The binder covered a surface of the DUF3939 domain-containing protein from Halobacillus salinus that spanned a largely polar helix face, the loop following it, a tyrosine-bearing strand and an acidic loop near the C terminus. All structures and outcomes here were computed, with effects on binding inferred from modelled complexes rather than measured.

Target sequence: MWKRKKKSDNEKHTLEVRDLSKEDIQKAIHAFSEDKDSHVPLSVLIQDDLTLDYELLAPYLHAKPSEPFYMSKETYELFGNEGYELAKEIDTVQHAVDQYMKQTQEAPIIEDDPYKRINYYKLQRLGLLQEKPGRDYFLTDEEFLITYKQPK

Starting binder sequence: MNRKESRRAEIIAKIIRAIILYRIRKKAARENGGSPRQFRFLRRLFEDWIEILLKELEEVEEEQ

The two are predicted to dock like this:
Amino acid sequence: MWKRKKKSDNEKHTLEVRDLSKEDIQKAIHAFSEDKDSHVPLSVLIQDDLTLDYELLAPYLHAKPSEPFYMSKETYELFGNEGYELAKEIDTVQHAVDQYMKQTQEAPIIEDDPYKRINYYKLQRLGLLQEKPGRDYFLTDEEFLITYKQPK
Amino acid sequence: MNRKESRRAEIIAKIIRAIILYRIRKKAARENGGSPRQFRFLRRLFEDWIEILLKELEEVEEEQ
């Protein structure tokens, strides 16, 4: 209990609910990151249910959205209302890929595949992935980030 | 400079600033032993921001 007494007017802060776009939220996250130039863990923005902490974003957004948005914890991709399951799937696969590379020092990709598709069998053999996802994921050249968008 | 040209110049400046800041933030993270997740965040943050700016620039170019 850090403050037992609160200033009534200055402590009555309730975020307005507005119809916000994905771009509005992305702009606020960008502003938050610029202000928090220090070592604030970026994961603090993402709650256990993959929604964002709009109280932390309040200085930049001044509202919270009327519809939910979800962000993957491993890749920080922002999705609208119907993206929860995709964000969860991305987190599962990315985590498995990260652990595989940490344990083996090799990328879990299909051999000789020009698109670097993730080899789910390699992940399953090490117990890193329980179920195959219903889509292909590809390993990008940067930071071992995966994507569901076929690379060119 | 008219209003359209002023808006275009503003957006281009923001894009250039974003690219420079991304490189600075990446360098700082590297020097501080940043994790792969920190680099993924920086990449996503700046790619999304630049994409927003590019869409705004396209809208300005399409104005009459």

The starting minibinder, 64 residues long, met the target mainly through its second helix, with Arg17 and Arg25 contributing from the first. Each step was made on the best design so far and compared with it.

## Step 1: Phe41→Leu and Trp49→Tyr

With Phe41→Leu and Trp49→Tyr, both in the second helix, the binder outperformed the starting design in silico. Phe41 had lain against the target's Ile29, Ser33, Leu42 and Tyr76, whereas leucine reached only Leu42 and Tyr76. Tyr49 rested on the target's His30, as tryptophan had. Smaller side chains may have let the helix sit more comfortably, but neither substitution could be credited alone. Both were carried forward.

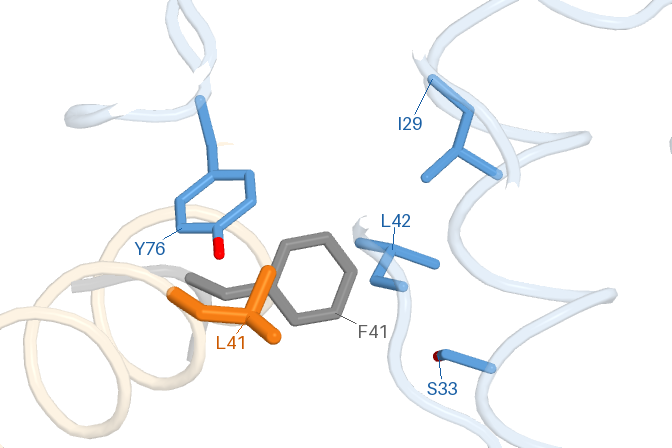
Phe41→Leu beside the target's Ile29, Ser33, Leu42 and Tyr76, with the old side chain gray, the new one orange and target residues blue. In every panel, a dashed line is a polar contact in that particular model; only those that persist from model to model count as bonds in the text.

## Step 2: Arg43→Lys

Arg43→Lys, in the second helix, made no appreciable difference in silico. Arginine had leaned against the target's Glu142, and lysine did the same while forming a salt bridge with it. Either positive side chain apparently suited this acidic loop at this stage. Arg43 was retained.

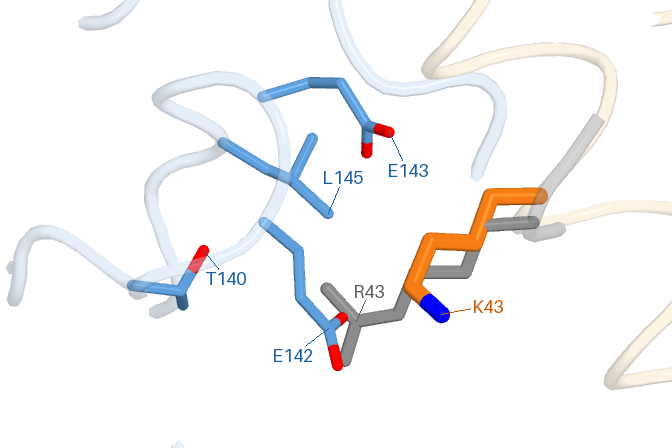
Arg43→Lys near the target's Thr140, Glu142, Glu143 and Leu145.

## Step 3: Phe39→Asn

The Phe39→Asn variant underperformed in silico and was set aside. Early in the second helix, the phenylalanine ring had covered the target's Glu143, which asparagine only grazed. The binder's Arg37 and Arg40 also lost hydrogen bonds, although its Arg25 gained some. A short polar side chain probably offered too little surface to the glutamate's aliphatic stem.

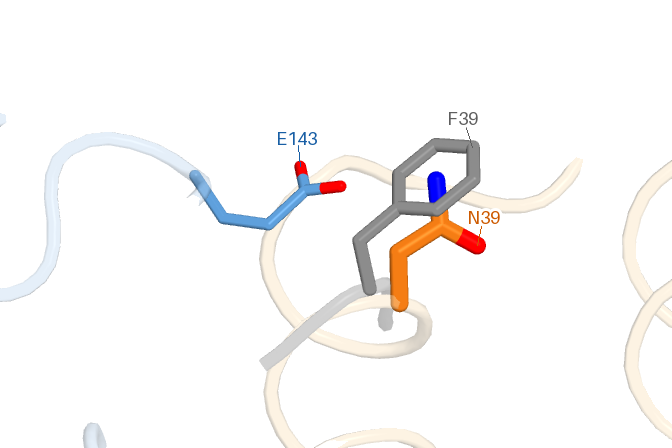
Phe39→Asn next to the target's Glu143.

## Step 4: Leu45→Trp and Tyr49→Arg

Combining Leu45→Trp with Tyr49→Arg gave a design that underperformed by a wide margin in silico and was discarded. Leu45 had fitted against the target's Ser33 and Leu42, and Tyr49 against its His30. The variant could not be placed reliably on the target, so its contacts were unknown. Crowding by tryptophan or loss of the tyrosine ring could each have been responsible.

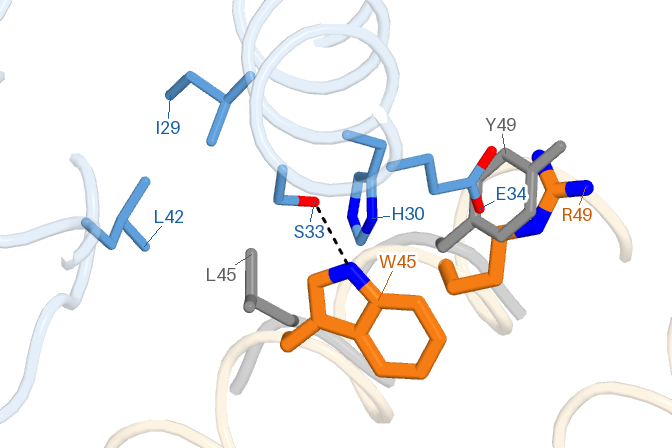
Leu45→Trp and Tyr49→Arg with the target's Ile29, His30, Ser33, Glu34 and Leu42.

## Step 5: Asp48→Ser and Ile52→Asn

Together, Asp48→Ser and Ile52→Asn underperformed in silico, and neither was kept. Ser48 still touched the target's Gln26 but lacked aspartate's hydrogen bond to it. Ile52 had spanned the target's Glu23, Gln26 and Lys27, while asparagine met only Glu23. Both substitutions thinned the contact between the second helix and the target helix, which plausibly explained the decline, though their shares were not separated.

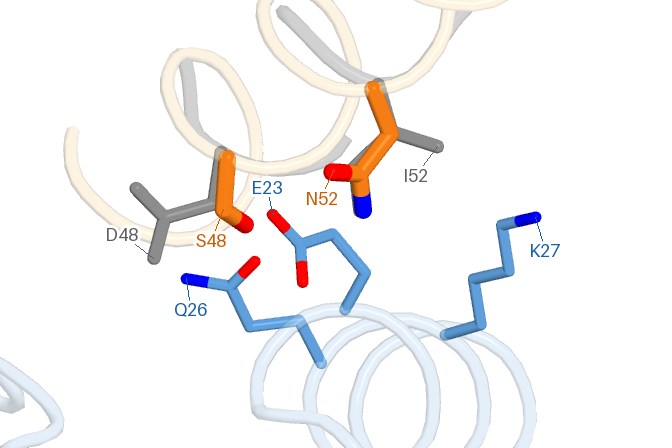
Asp48→Ser and Ile52→Asn facing the target's Glu23, Gln26 and Lys27.

## Step 6: Arg44→Gln

Arg44→Gln outperformed the best design so far in silico and was adopted. From the middle of the second helix, arginine had hydrogen-bonded to the backbone of the target's Thr75, lain along Tyr76 and formed a salt bridge with Glu77. Glutamine kept only the Tyr76 contact. The pose shifted, bringing the binder's Arg25 against the target's Ser33 and Ser38 and drawing the binder's Arg37 away from Tyr76. The long arginine may have held the binder in a less favorable position.

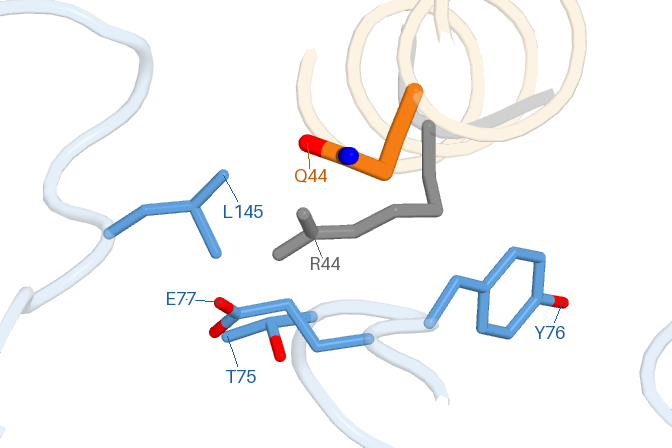
Arg44→Gln near the target's Thr75, Tyr76, Glu77 and Leu145.

## Step 7: Arg40→Val

After Arg40→Val, the binder outperformed the best design so far by a large margin in silico. Valine preserved this second-helix position's contacts with the target's Glu142 and Leu145 but gave up the salt bridge to Glu142. Elsewhere, the binder's Asn32 gained a hydrogen bond to the backbone of the target's His39, and the binder's Phe46 reached the target's His30. A compact nonpolar side chain probably suited Leu145 and allowed a closer fit. Val40 was carried forward.

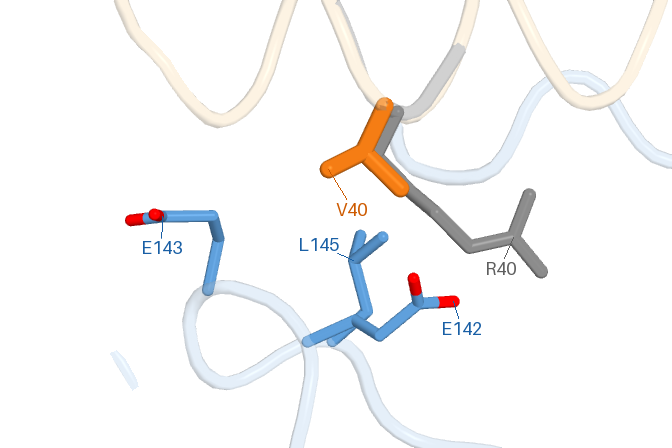
Arg40→Val beside the target's Glu142, Glu143 and Leu145.

## Step 8: Gln44→Leu

In silico, Gln44→Leu performed on a par with the best design so far. Glutamine by now only brushed the target's Thr75, Glu142 and Leu145, and leucine made similarly faint contact with the last two. With so little to engage, polarity seemed to matter little here. Gln44 stayed.

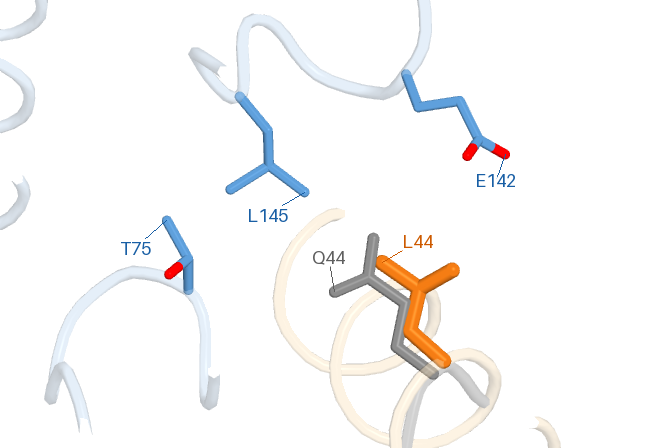
Gln44→Leu near the target's Thr75, Glu142 and Leu145.

## Step 9: Leu21→Met

Leu21→Met, in the first helix, underperformed in silico and was dropped. Both side chains rested against the target's Ser33 and Glu34, so the contacts did not explain the difference. Branched leucine may simply have fitted this spot better than the more flexible methionine.

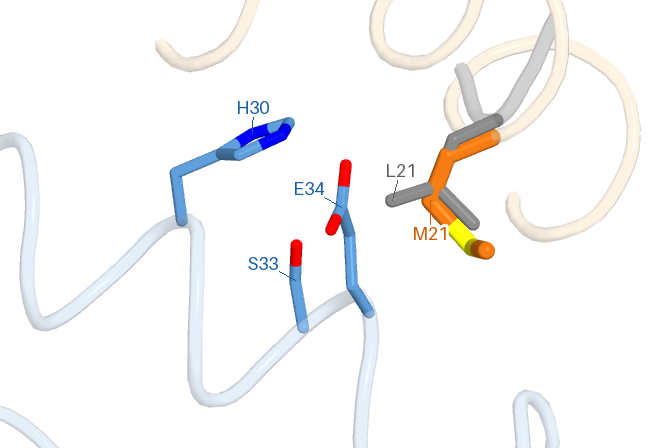
Leu21→Met opposite the target's His30, Ser33 and Glu34.

## Step 10: Asn32→Ala

The substitution Asn32→Ala left performance in silico essentially unchanged. Asparagine, late in the first helix, had hydrogen-bonded to the backbone of the target's His39, whereas alanine made no lasting contact. That bond therefore appeared dispensable, perhaps because water could replace it. The binder kept Asn32.

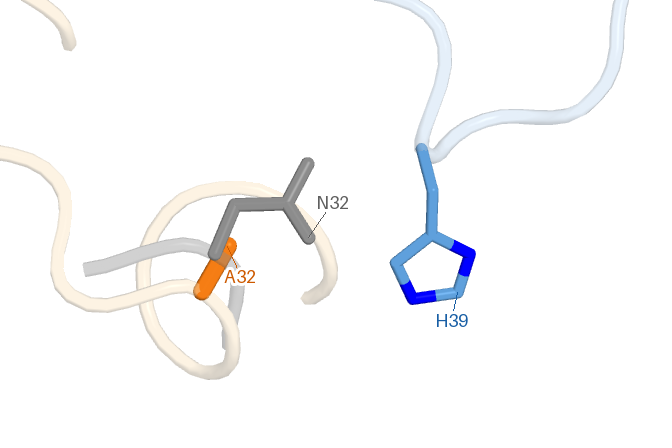
Asn32→Ala next to the target's His39.

## Step 11: Arg3→Thr

Arg3→Thr was neutral in silico and was not adopted. The position lay at the start of the first helix, where neither side chain engaged the target consistently. Removing a positive charge away from the interface seemed to be of little consequence.

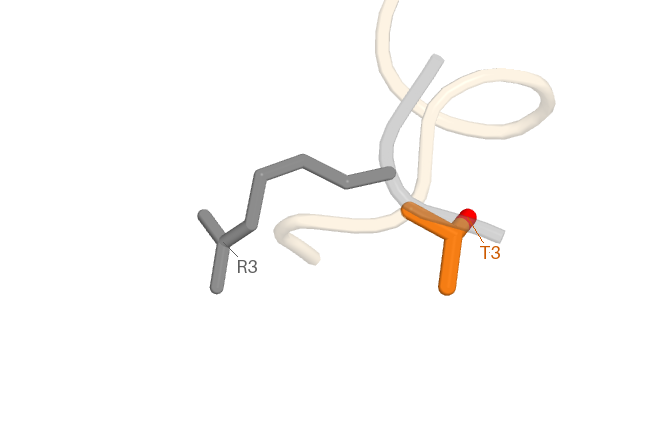
Arg3→Thr, with no target residue close enough to be drawn.

## Step 12: Asn32→Gln

With Asn32→Gln, the design roughly matched the best so far in silico. The longer amide kept the hydrogen bond to the backbone of the target's His39 and also lay against that residue. As with alanine, the result suggested a tolerant position, and Asn32 remained.

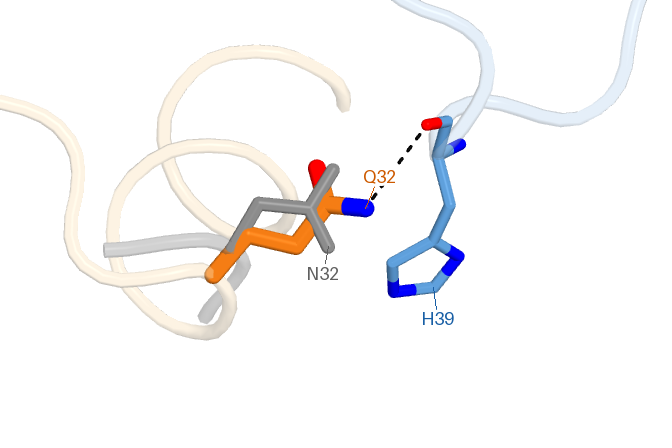
Asn32→Gln alongside the target's His39.

## Step 13: Leu21→Met and Arg43→Lys

Pairing Leu21→Met with Arg43→Lys produced a design that underperformed in silico. Met21 again occupied leucine's place against the target's Ser33 and Glu34. Unlike in step 2, Lys43 made no persistent contact, so arginine's salt bridge to the target's Glu142 was lost. Methionine alone had already been unfavorable and could have accounted for the result, leaving any cost of lysine uncertain. Neither was kept.

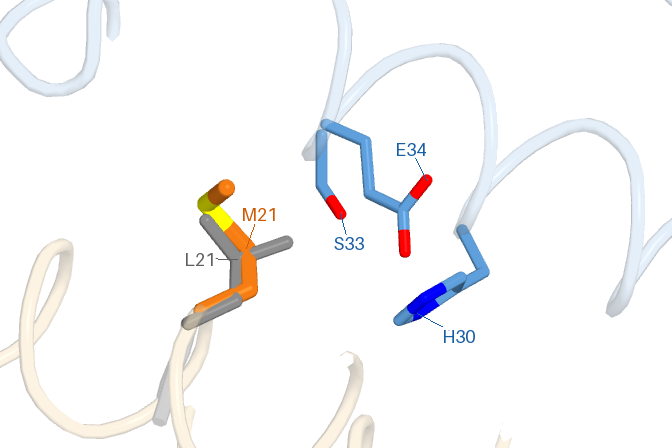
Leu21→Met near the target's His30, Ser33 and Glu34.

## Step 14: Tyr49→Asn

Tyr49→Asn underperformed markedly in silico and was rejected. Tyrosine had lain across the target's Lys27 and His30, while asparagine kept His30, left Lys27 and hydrogen-bonded to Glu34. On the binder's first helix, Arg17 gained a salt bridge with that glutamate, but Leu21 left the target's Ser33 and Arg25 lost hydrogen bonds to the backbone of the target's Asp37 and Val40. The new polar contacts apparently could not make up for these losses.

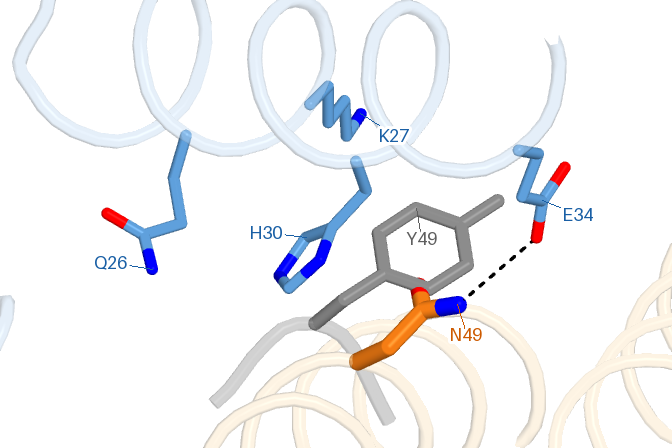
Tyr49→Asn among the target's Gln26, Lys27, His30 and Glu34.

## Step 15: Ala28→Arg

The design bearing Ala28→Arg strongly underperformed in silico and was not pursued. Alanine, in the first helix, had nestled against the target's Ser38 and His39. Arginine instead formed a salt bridge with the target's Asp37, while the binder's Arg25 lost hydrogen bonds to the backbone of the target's Lys36 and Asp37. The bulky side chain probably disturbed the close fit to this loop, outweighing the charge pairing.

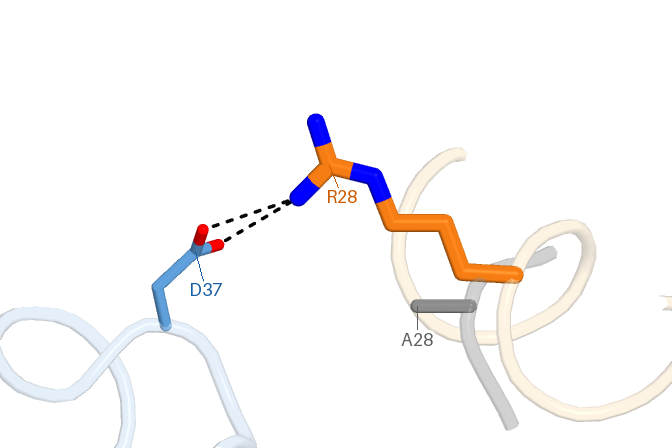
Ala28→Arg near the target's Asp37, with the old binder laid onto the new pose.

## Step 16: Tyr49→Phe

Tyr49→Phe underperformed substantially in silico, so Tyr49 was retained. Phenylalanine met the target's Lys27 and His30 just as tyrosine had. As in step 14, however, the binder's Arg17 paired with the target's Glu34 while the binder's Leu21 and Arg25 lost contacts. The asparagine and phenylalanine results suggested that both ring and hydroxyl mattered, although no hydrogen bond from the hydroxyl to the target was seen to explain this.

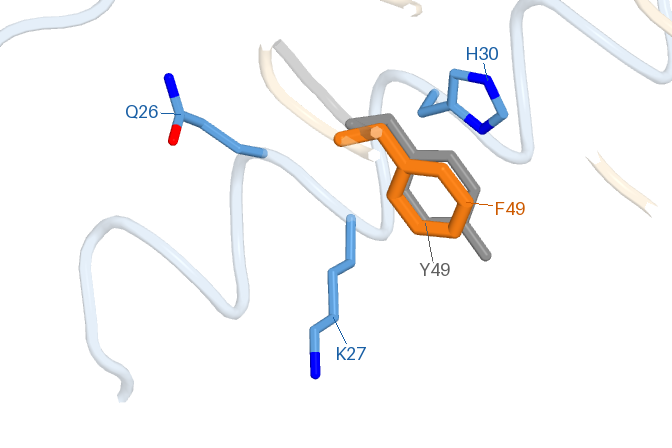
Tyr49→Phe facing the target's Gln26, Lys27 and His30.

## Step 17: Ser6→Glu and Arg7→Lys

Introducing Ser6→Glu and Arg7→Lys brought no clear change in silico. Both positions lay early in the first helix and had no regular contact with the target before or after, which probably explained why the added negative charge was tolerated. The pair was not carried forward.

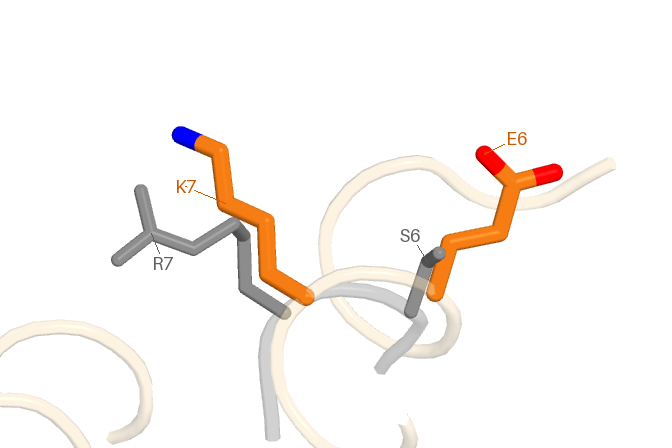
Ser6→Glu and Arg7→Lys, with no target residue near enough to be shown.

## Final design and the target's preferences

The best design overall came from step 7 and carried Arg40→Val, Phe41→Leu, Arg44→Gln and Trp49→Tyr. It far outperformed the starting design in silico, and its interface was predicted with confidence.

Final binder sequence: MNRKESRRAEIIAKIIRAIILYRIRKKAARENGGSPRQFVLLRQLFEDYIEILLKELEEVEEEQ

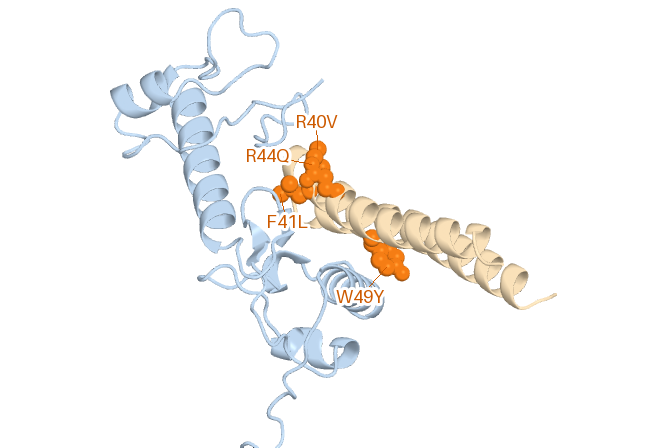
The whole final complex, with the target pale blue, the binder pale orange and the side chains that differ from the start as orange spheres.

On the binder's first helix, the predictions favored leucine at 21 against the target's Ser33 and Glu34, and a small residue at 28 against its Ser38 and His39. Between them, the binder's Arg25, never itself substituted, hydrogen-bonded to the target backbone from Ser33 to Val40.

On the second helix, they favored compact valine at 40 against the target's Leu145, phenylalanine over asparagine at 39, a neutral side chain at 44 and, specifically, tyrosine at 49 across the target's Lys27 and His30. The binder's Leu41 and Leu45 covered the target's Tyr76, and the binder's Asp48 and Ile52 were preferred as a pair over serine and asparagine, though none of these was varied alone. Salt bridges joined the binder's Arg37, Arg43 and Glu56 to the target's Asp98, Glu142 and Lys27, respectively.

Binder positions 3, 6, 7 and 32 tolerated the substitutions tried. The predictions argued against methionine at 21, asparagine or phenylalanine at 49, tryptophan at 45 combined with arginine at 49, and arginine at 28, 40 or 44. At each of those last three positions, a smaller neutral residue was favored even though arginine could form a salt bridge.